Biochemist: The target is the flagellar protein FlbD from Nocardioidaceae: MILLTRLSGSPFVLNSDLIERIDSAPDTIVTLVDGSKYVVSEDMRDVVDAVRRHRAEVIALSEAVQIAAEAVHAPPPPPARERPSLSVVTPDEHRSEVNR

The starting minibinder is: SPSYKNMSKKELGRYYAYQFYPTLKPYVKNKKLLDAFVTALANGDFKKAIKLLEKLAKEGGIDPEQAKDIIIMFKKML

In silico complex, binder last:
Amino acid sequence: MILLTRLSGSPFVLNSDLIERIDSAPDTIVTLVDGSKYVVSEDMRDVVDAVRRHRAEVIALSEAVQIAAEAVHAPPPPPARERPSLSVVTPDEHRSEVNR
Amino acid sequence: SPSYKNMSKKELGRYYAYQFYPTLKPYVKNKKLLDAFVTALANGDFKKAIKLLEKLAKEGGIDPEQAKDIIIMFKKML
């Protein structure tokens, strides 16, 4: 998914895998494989760069997920000693799903 | 290489008619109105094309946000 801006100024998210072609005439027109067309404020080069950047990010995240999966399959560490007791320290710590 | 940088308004209108006719045709019920719209574009009559596109959008054949963006693009040709 890439973030683009309508010519009217409204942001939207587009599945870049569905892009068939990009035209500059002189505004940028993005055509999807289903024939849908979007007139965007970004230059044609900026759209290409966004697609390229998205692909690079997907590759990086895929590697990170694989590393995390390998860590889950590693032998578990020895169990830590249980704490002698659980202390409830303050009301805003415990609990709870903490709001920021 | 495309020469749209040097296109006249009439040449740009024909290009836009070529680009938008296939996109609109499956969704527009009023085919006479669609034909009038692409004819106005092909003649380079962007003032008429904008009015006809507004009518097409009122009839529900076009996403209102898409129509807004196309109108902004066409107004640059007035």

Structural biologist: Every structure and outcome here is a computed prediction, not a laboratory measurement.

Biochemist: The first trial is Q66S, in the binder's fourth helix. Does it enhance affinity over the starting design?

Structural biologist: Yes, predicted affinity is enhanced, and Q66S is kept. Binder Gln66 hydrogen-bonds to the backbone of target Lys37, whereas serine only grazes target Arg6. Meanwhile, binder Tyr15 gains a hydrogen bond to target Asp23, so the shorter side chain may let the binder settle differently.

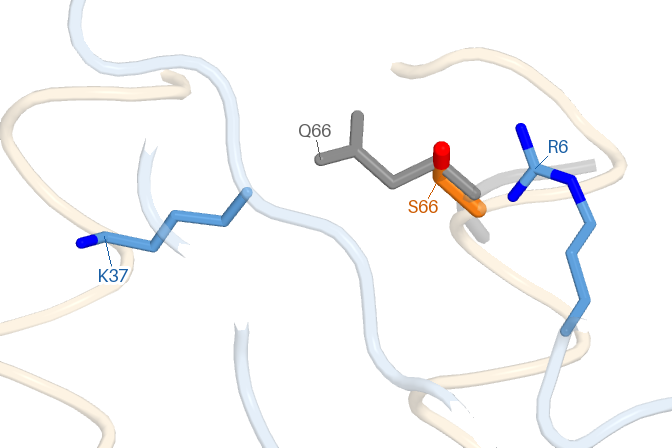
Q66S is shown near target Arg6 and Lys37, with the old side chain gray, the new one orange and target residues blue. These views use one predicted model apiece and draw its polar contacts as dashes; some don't hold up in repeat predictions, and the text doesn't count them.

Biochemist: Does S3D, in the binder's N-terminal loop, improve complementarity with the target?

Structural biologist: Yes, modelled binding improves, so S3D is carried forward too. Neither residue makes a lasting target contact. However, binder Ser1 gains a hydrogen bond to the backbone of target Ser24, and binder Pro2 settles against target Ala25, while binder Tyr15 lets go of target Asp23. Aspartate may favor a loop shape that brings its neighbors to the target.

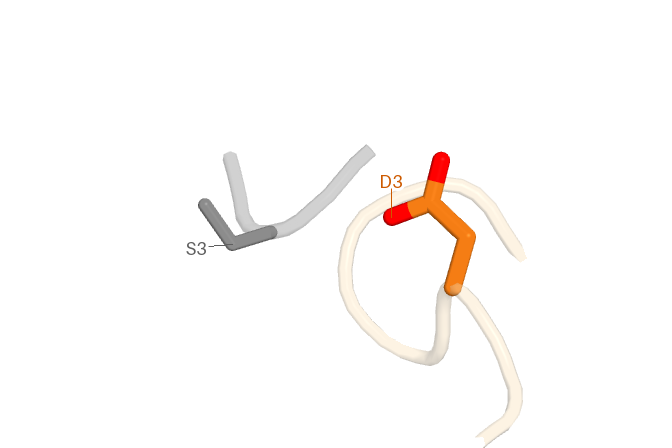
S3D is shown with the old binder laid onto the new pose and no target residue close enough to draw.

Biochemist: If K31E goes into the binder's second helix, is the complex more or less stable?

Structural biologist: Less stable, by prediction, so Lys31 stays. Neither side chain engages the target steadily, yet binder Ser1 and Pro2 lose their new contacts. The contacts don't explain how the charge reversal does this.

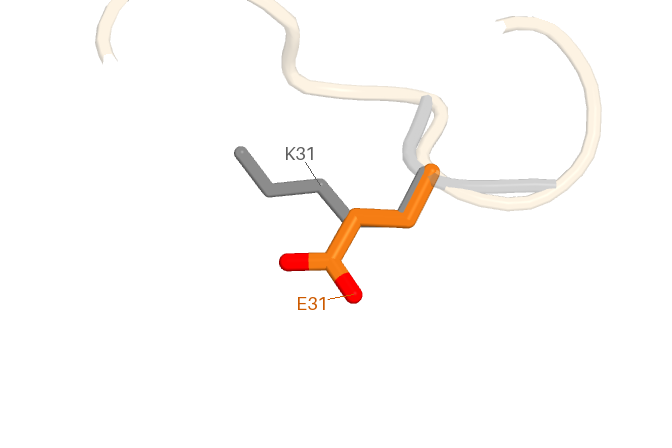
K31E is shown with no target residue close enough to draw.

Biochemist: Would you expect D69Y, in the fourth helix, to bind less well than the best design so far?

Structural biologist: Yes, far weaker binding is expected, and the edit is dropped. Binder Asp69 forms a salt bridge with target Arg6, lies against that residue and Leu7, and hydrogen-bonds to both the backbone and side chain of target Ser8. With tyrosine, the binder cannot be placed reliably. A large, neutral ring probably cannot replace a compact carboxylate in that network.

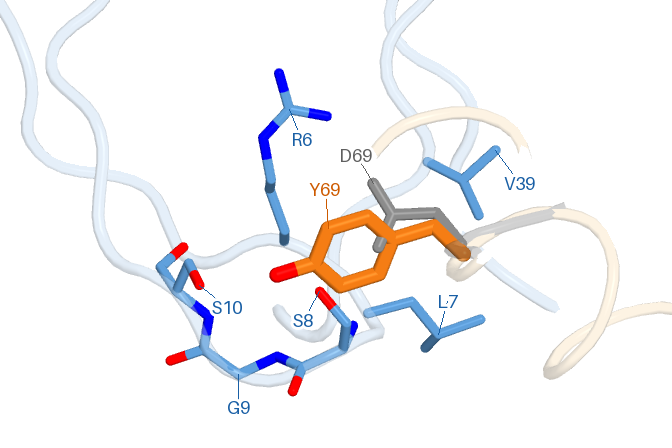
D69Y is laid onto the earlier pose, near target Arg6, Leu7 and Ser8.

Biochemist: Judge Y4E, in the N-terminal loop: does binding drop?

Structural biologist: Yes, predicted binding drops, so Tyr4 stays. This binder ring rests against target Ser24, Ala25 and Pro26. Glutamate holds none of them, and the contacts of binder Ser1 and Pro2 go too. A broad ring seems to suit these small residues better than a flexible, charged chain.

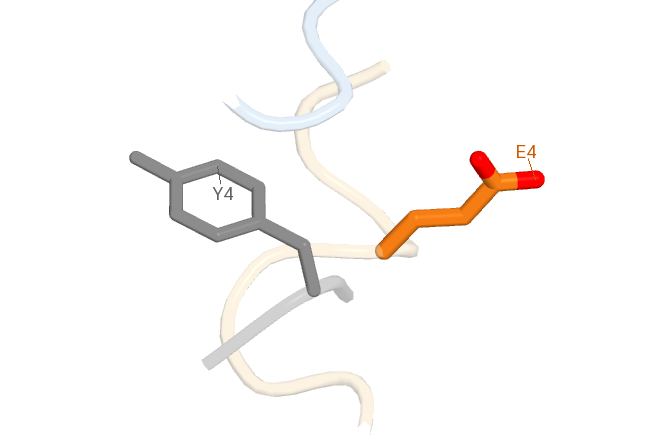
Y4E is shown with the old binder laid onto the new pose and no target residue near enough to draw.

Biochemist: Does Y16R, in the first helix, show enhanced affinity?

Structural biologist: No, computed affinity is greatly diminished, and Tyr16 is retained. Binder Tyr16 hydrogen-bonds to the backbone of target Ala25, while the arginine variant has no dependable docking arrangement. Arginine can donate hydrogen bonds too, so the ring's shape, rigidity or neutrality may be what matters.

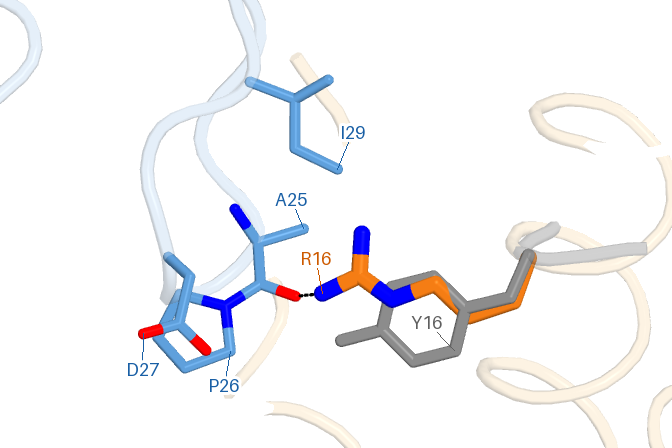
Y16R is shown with target Ala25, Pro26, Asp27 and Ile29.

Biochemist: Does T39K/I72K, in the second and fourth helices, improve the fit at the interface?

Structural biologist: No, predicted binding worsens sharply, and neither edit is kept. Binder Thr39 has no regular target partner, but binder Ile72 nestles against target Leu7 and Ser8. With both lysines, the binder's placement is uncertain. Putting a charge against the leucine is the likelier cause, though the pair doesn't isolate it.

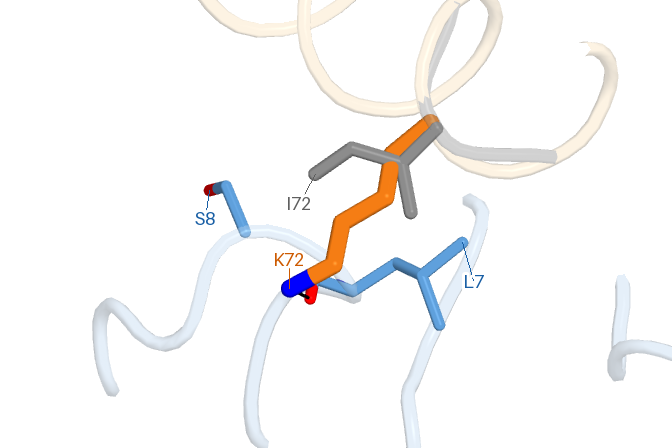
I72K is shown with target Leu7 and Ser8.

Biochemist: With S1G at the binder's N-terminus, is the complex more or less stable?

Structural biologist: About equally stable in the prediction, so Ser1 stays. Its hydrogen bond to the backbone of target Ser24 gives way to glancing contact with target Asp23 and Ser24. That bond appears dispensable.

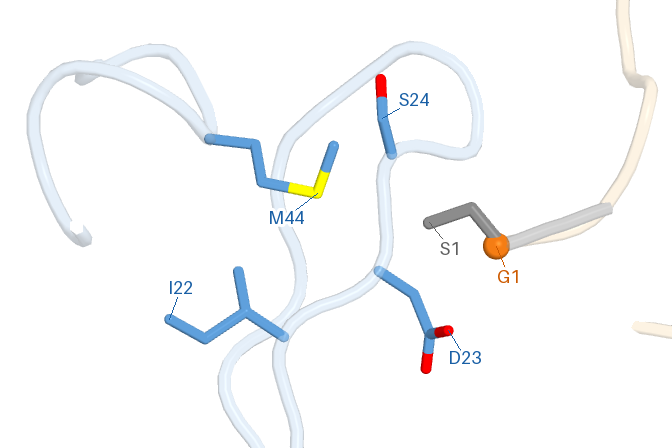
S1G is shown with target Ile22, Asp23, Ser24 and Met44.

Biochemist: Would you anticipate weaker binding from D69V/M73Y, both in the fourth helix?

Structural biologist: Yes, much weaker binding is predicted, and both are discarded. No trustworthy pose emerges. Valine lacks the carboxylate that binder Asp69 offers target Arg6 and Ser8. Binder Met73 lies against target Asp27, Ile29 and Val39, where a rigid tyrosine may fit less easily. Either edit could be responsible.

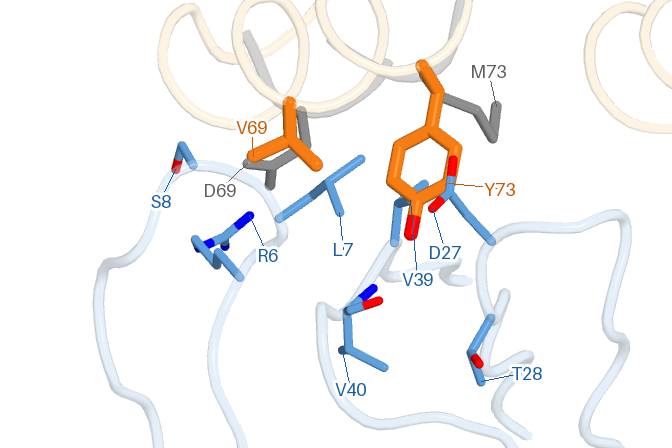
D69V/M73Y is laid onto the earlier pose, near target Arg6, Leu7, Ser8, Asp27 and Val39.

Biochemist: Judge Q19S/I72K, in the first and fourth helices: does binding fall?

Structural biologist: Yes, modelled binding falls steeply, so neither is adopted. The variant has no reliable placement. Binder Gln19 lies against target Lys37 and hydrogen-bonds to it, which serine may be too short to do. Lysine again replaces the binder's nonpolar Ile72 beside target Leu7. Two large losses sharing I72K cast suspicion on it, without proof.

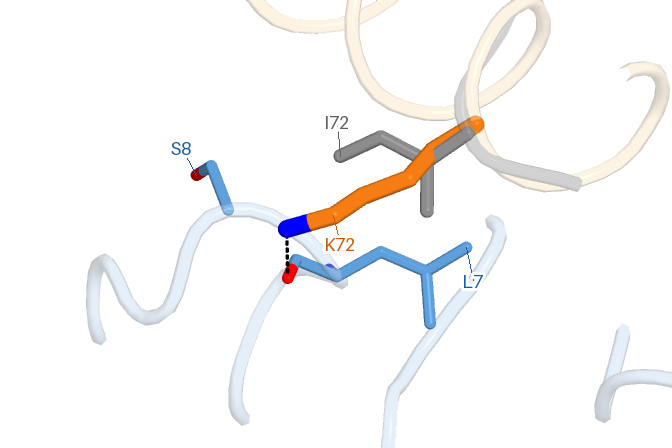
I72K appears beside target Leu7 and Ser8.

Biochemist: Does Y4M/D69F enhance affinity over the best design so far?

Structural biologist: No, predicted affinity is far lower, and the pair is set aside. The pose is too uncertain to read new contacts. The binder gives up both the ring that covers target Ser24 through Pro26 and the charge that pairs with target Arg6. Given D69Y, losing binder Asp69 could be enough, though Y4M may contribute.

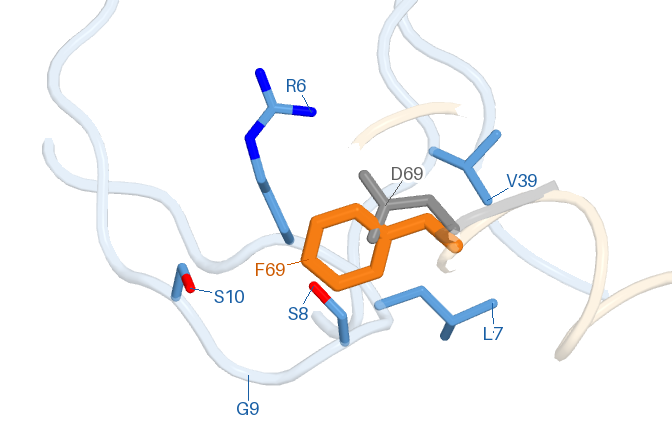
D69F is laid onto the earlier pose, near target Arg6, Leu7 and Ser8.

Biochemist: Does S1R improve complementarity?

Structural biologist: No, computed binding is much worse, so Ser1 remains. Arginine loses the hydrogen bond to target Ser24 and finds no stable partner, and binder Pro2 leaves target Ala25. Since glycine is tolerated, bulk or charge is the likelier problem, perhaps through repulsion from nearby target Arg21.

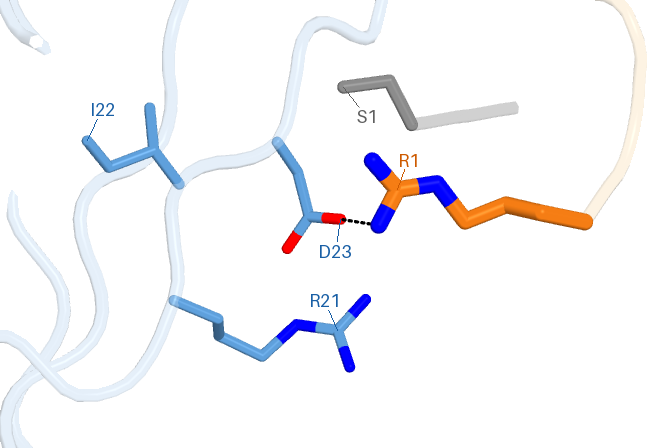
S1R is shown near target Arg21, Ile22 and Asp23, with the old binder laid onto the new pose.

Biochemist: If Q19M/F46Y goes into the first and third helices, is the complex more or less stable?

Structural biologist: More stable, as modelled, and both edits join the best design so far. Binder Met19 still leans on target Lys37 without glutamine's hydrogen bond, and may suit the lysine's hydrocarbon stem. Binder position 46 has no persistent target contact with either ring. Elsewhere, binder Ser1 gains a backbone hydrogen bond to target Asp23, while binder Met73 and Met77 lose touch with target Ile29 and Pro26, respectively. Neither edit can take the credit alone.

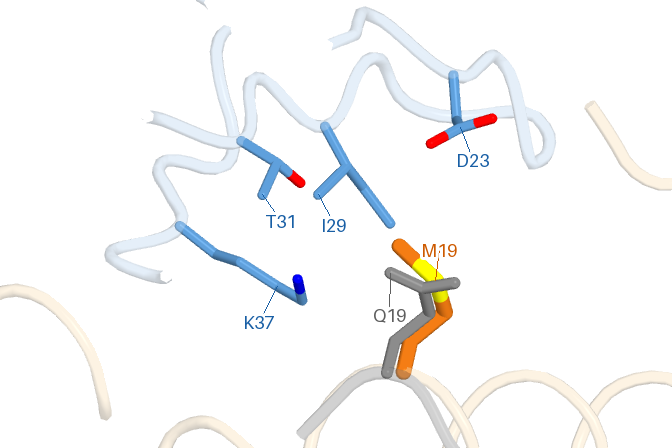
Q19M is shown with target Asp23, Ile29, Thr31 and Lys37.

Biochemist: Would you expect the Y4F variant to bind less well?

Structural biologist: Yes, weaker binding is expected, so tyrosine is kept. Phenylalanine still meets target Ser24 and Ala25 but misses Pro26, and binder Ser1 and Pro2 lose their contacts. Binder Tyr15 gains a hydrogen bond to target Asp23, and binder Met19 reaches target Asp23 and Ile29, apparently without compensating. The hydroxyl may help position the loop.

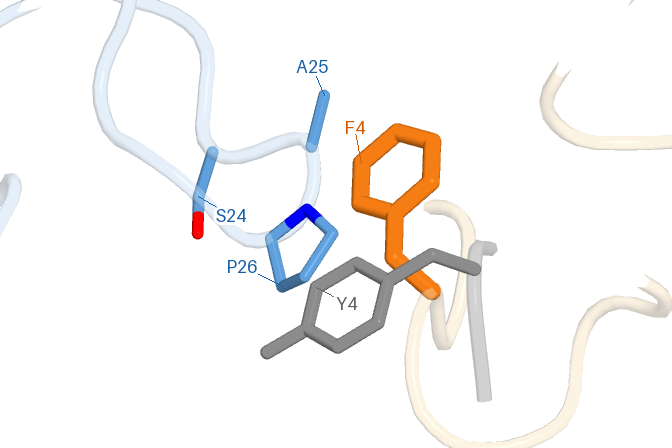
Y4F is shown with target Ser24, Ala25 and Pro26.

Biochemist: Judge D63Y, in the loop before the fourth helix: does binding drop?

Structural biologist: No, predicted binding holds steady, and the edit is not taken up. Binder Asp63 only brushes target Arg6, and tyrosine makes no lasting contact, so this position seems to contribute little.

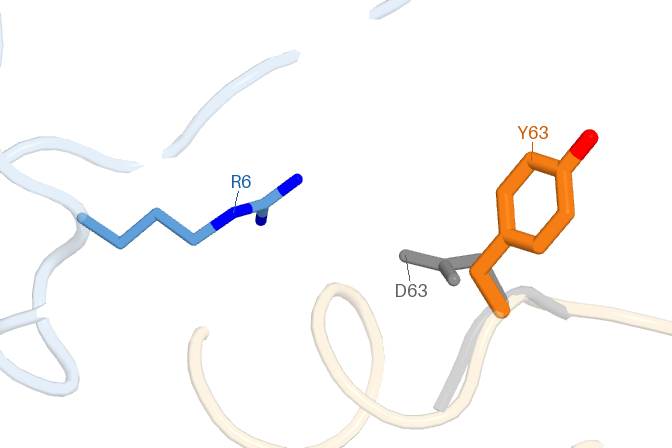
D63Y is shown with target Arg6.

Biochemist: Does M19Q/T39E show enhanced affinity?

Structural biologist: No, modelled affinity is diminished, and both edits are left out. Binder Gln19 regains its hydrogen bond to target Lys37, and binder Glu39, like threonine, has no consistent target contact. Binder Ser1 and Pro2 lose their hold on target Asp23 through Ala25. This fits a preference for methionine, but the added charge could also be responsible.

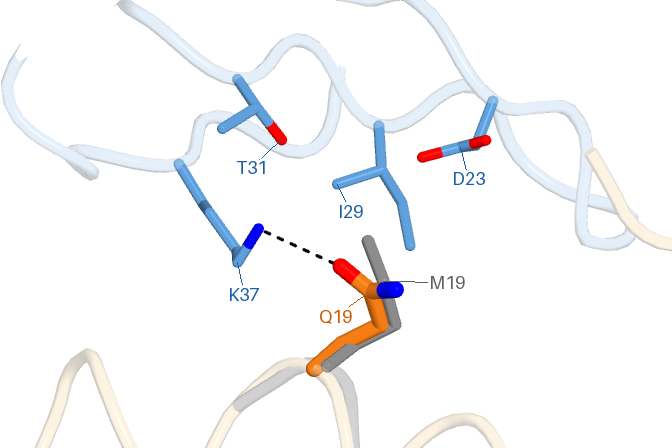
M19Q is shown with target Asp23, Ile29, Thr31 and Lys37.

Biochemist: Does D69L improve the fit with the target?

Structural biologist: No, predicted binding worsens greatly, so binder Asp69 stays. No convincing pose is found. Leucine branches like aspartate, but its side chain can neither pair with target Arg6 nor hydrogen-bond to target Ser8. That suggests the losses at this position reflect missing polar chemistry more than aromatic bulk.

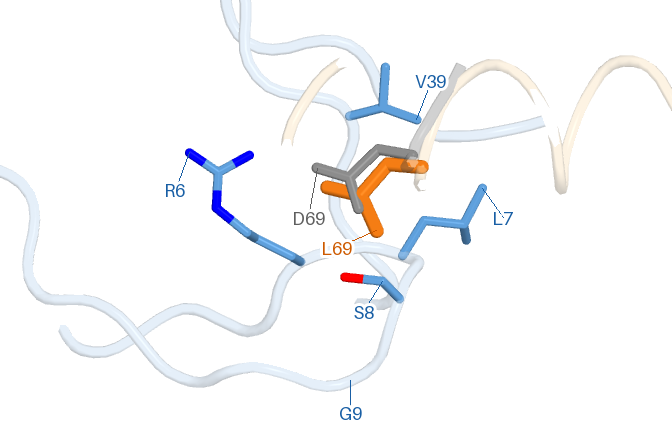
D69L is laid onto the earlier pose, near target Arg6, Leu7 and Ser8.

Biochemist: Which design is best overall?

Structural biologist: The one carrying S3D/Q19M/F46Y/Q66S, which has a confidently modelled interface and is predicted to bind far better than the start: SPDYKNMSKKELGRYYAYMFYPTLKPYVKNKKLLDAFVTALANGDYKKAIKLLEKLAKEGGIDPESAKDIIIMFKKML

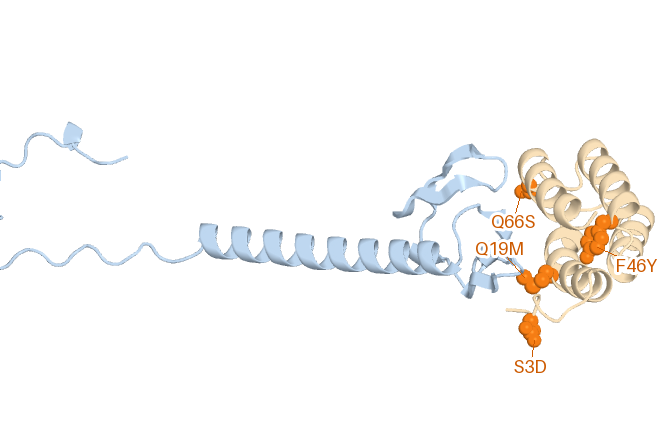
The final complex shows the target in pale blue and the binder in pale orange, with side chains that differ from the start as orange spheres.

Biochemist: What does this target want from a binder?

Structural biologist: The predictions favor aspartate at binder position 69, facing target Arg6 and Ser8. Beside it, the binder's nonpolar Ile72 and Met73 meet target Leu7 and Val39, and its Glu65 and Lys76, neither varied here, form salt bridges with target Arg6 and Asp27.

They also favor tyrosines at binder positions 4 and 16, around target Ala25, and a small residue at position 1. Binder Asp3 and Ser66 seem to help indirectly. Binder Met19, against target Lys37, is favored together with binder Tyr46.

They disfavor nonpolar or aromatic replacements for binder Asp69, arginine at 1 or 16, glutamate at 4 or 31, phenylalanine at 4, and probably lysine at 72.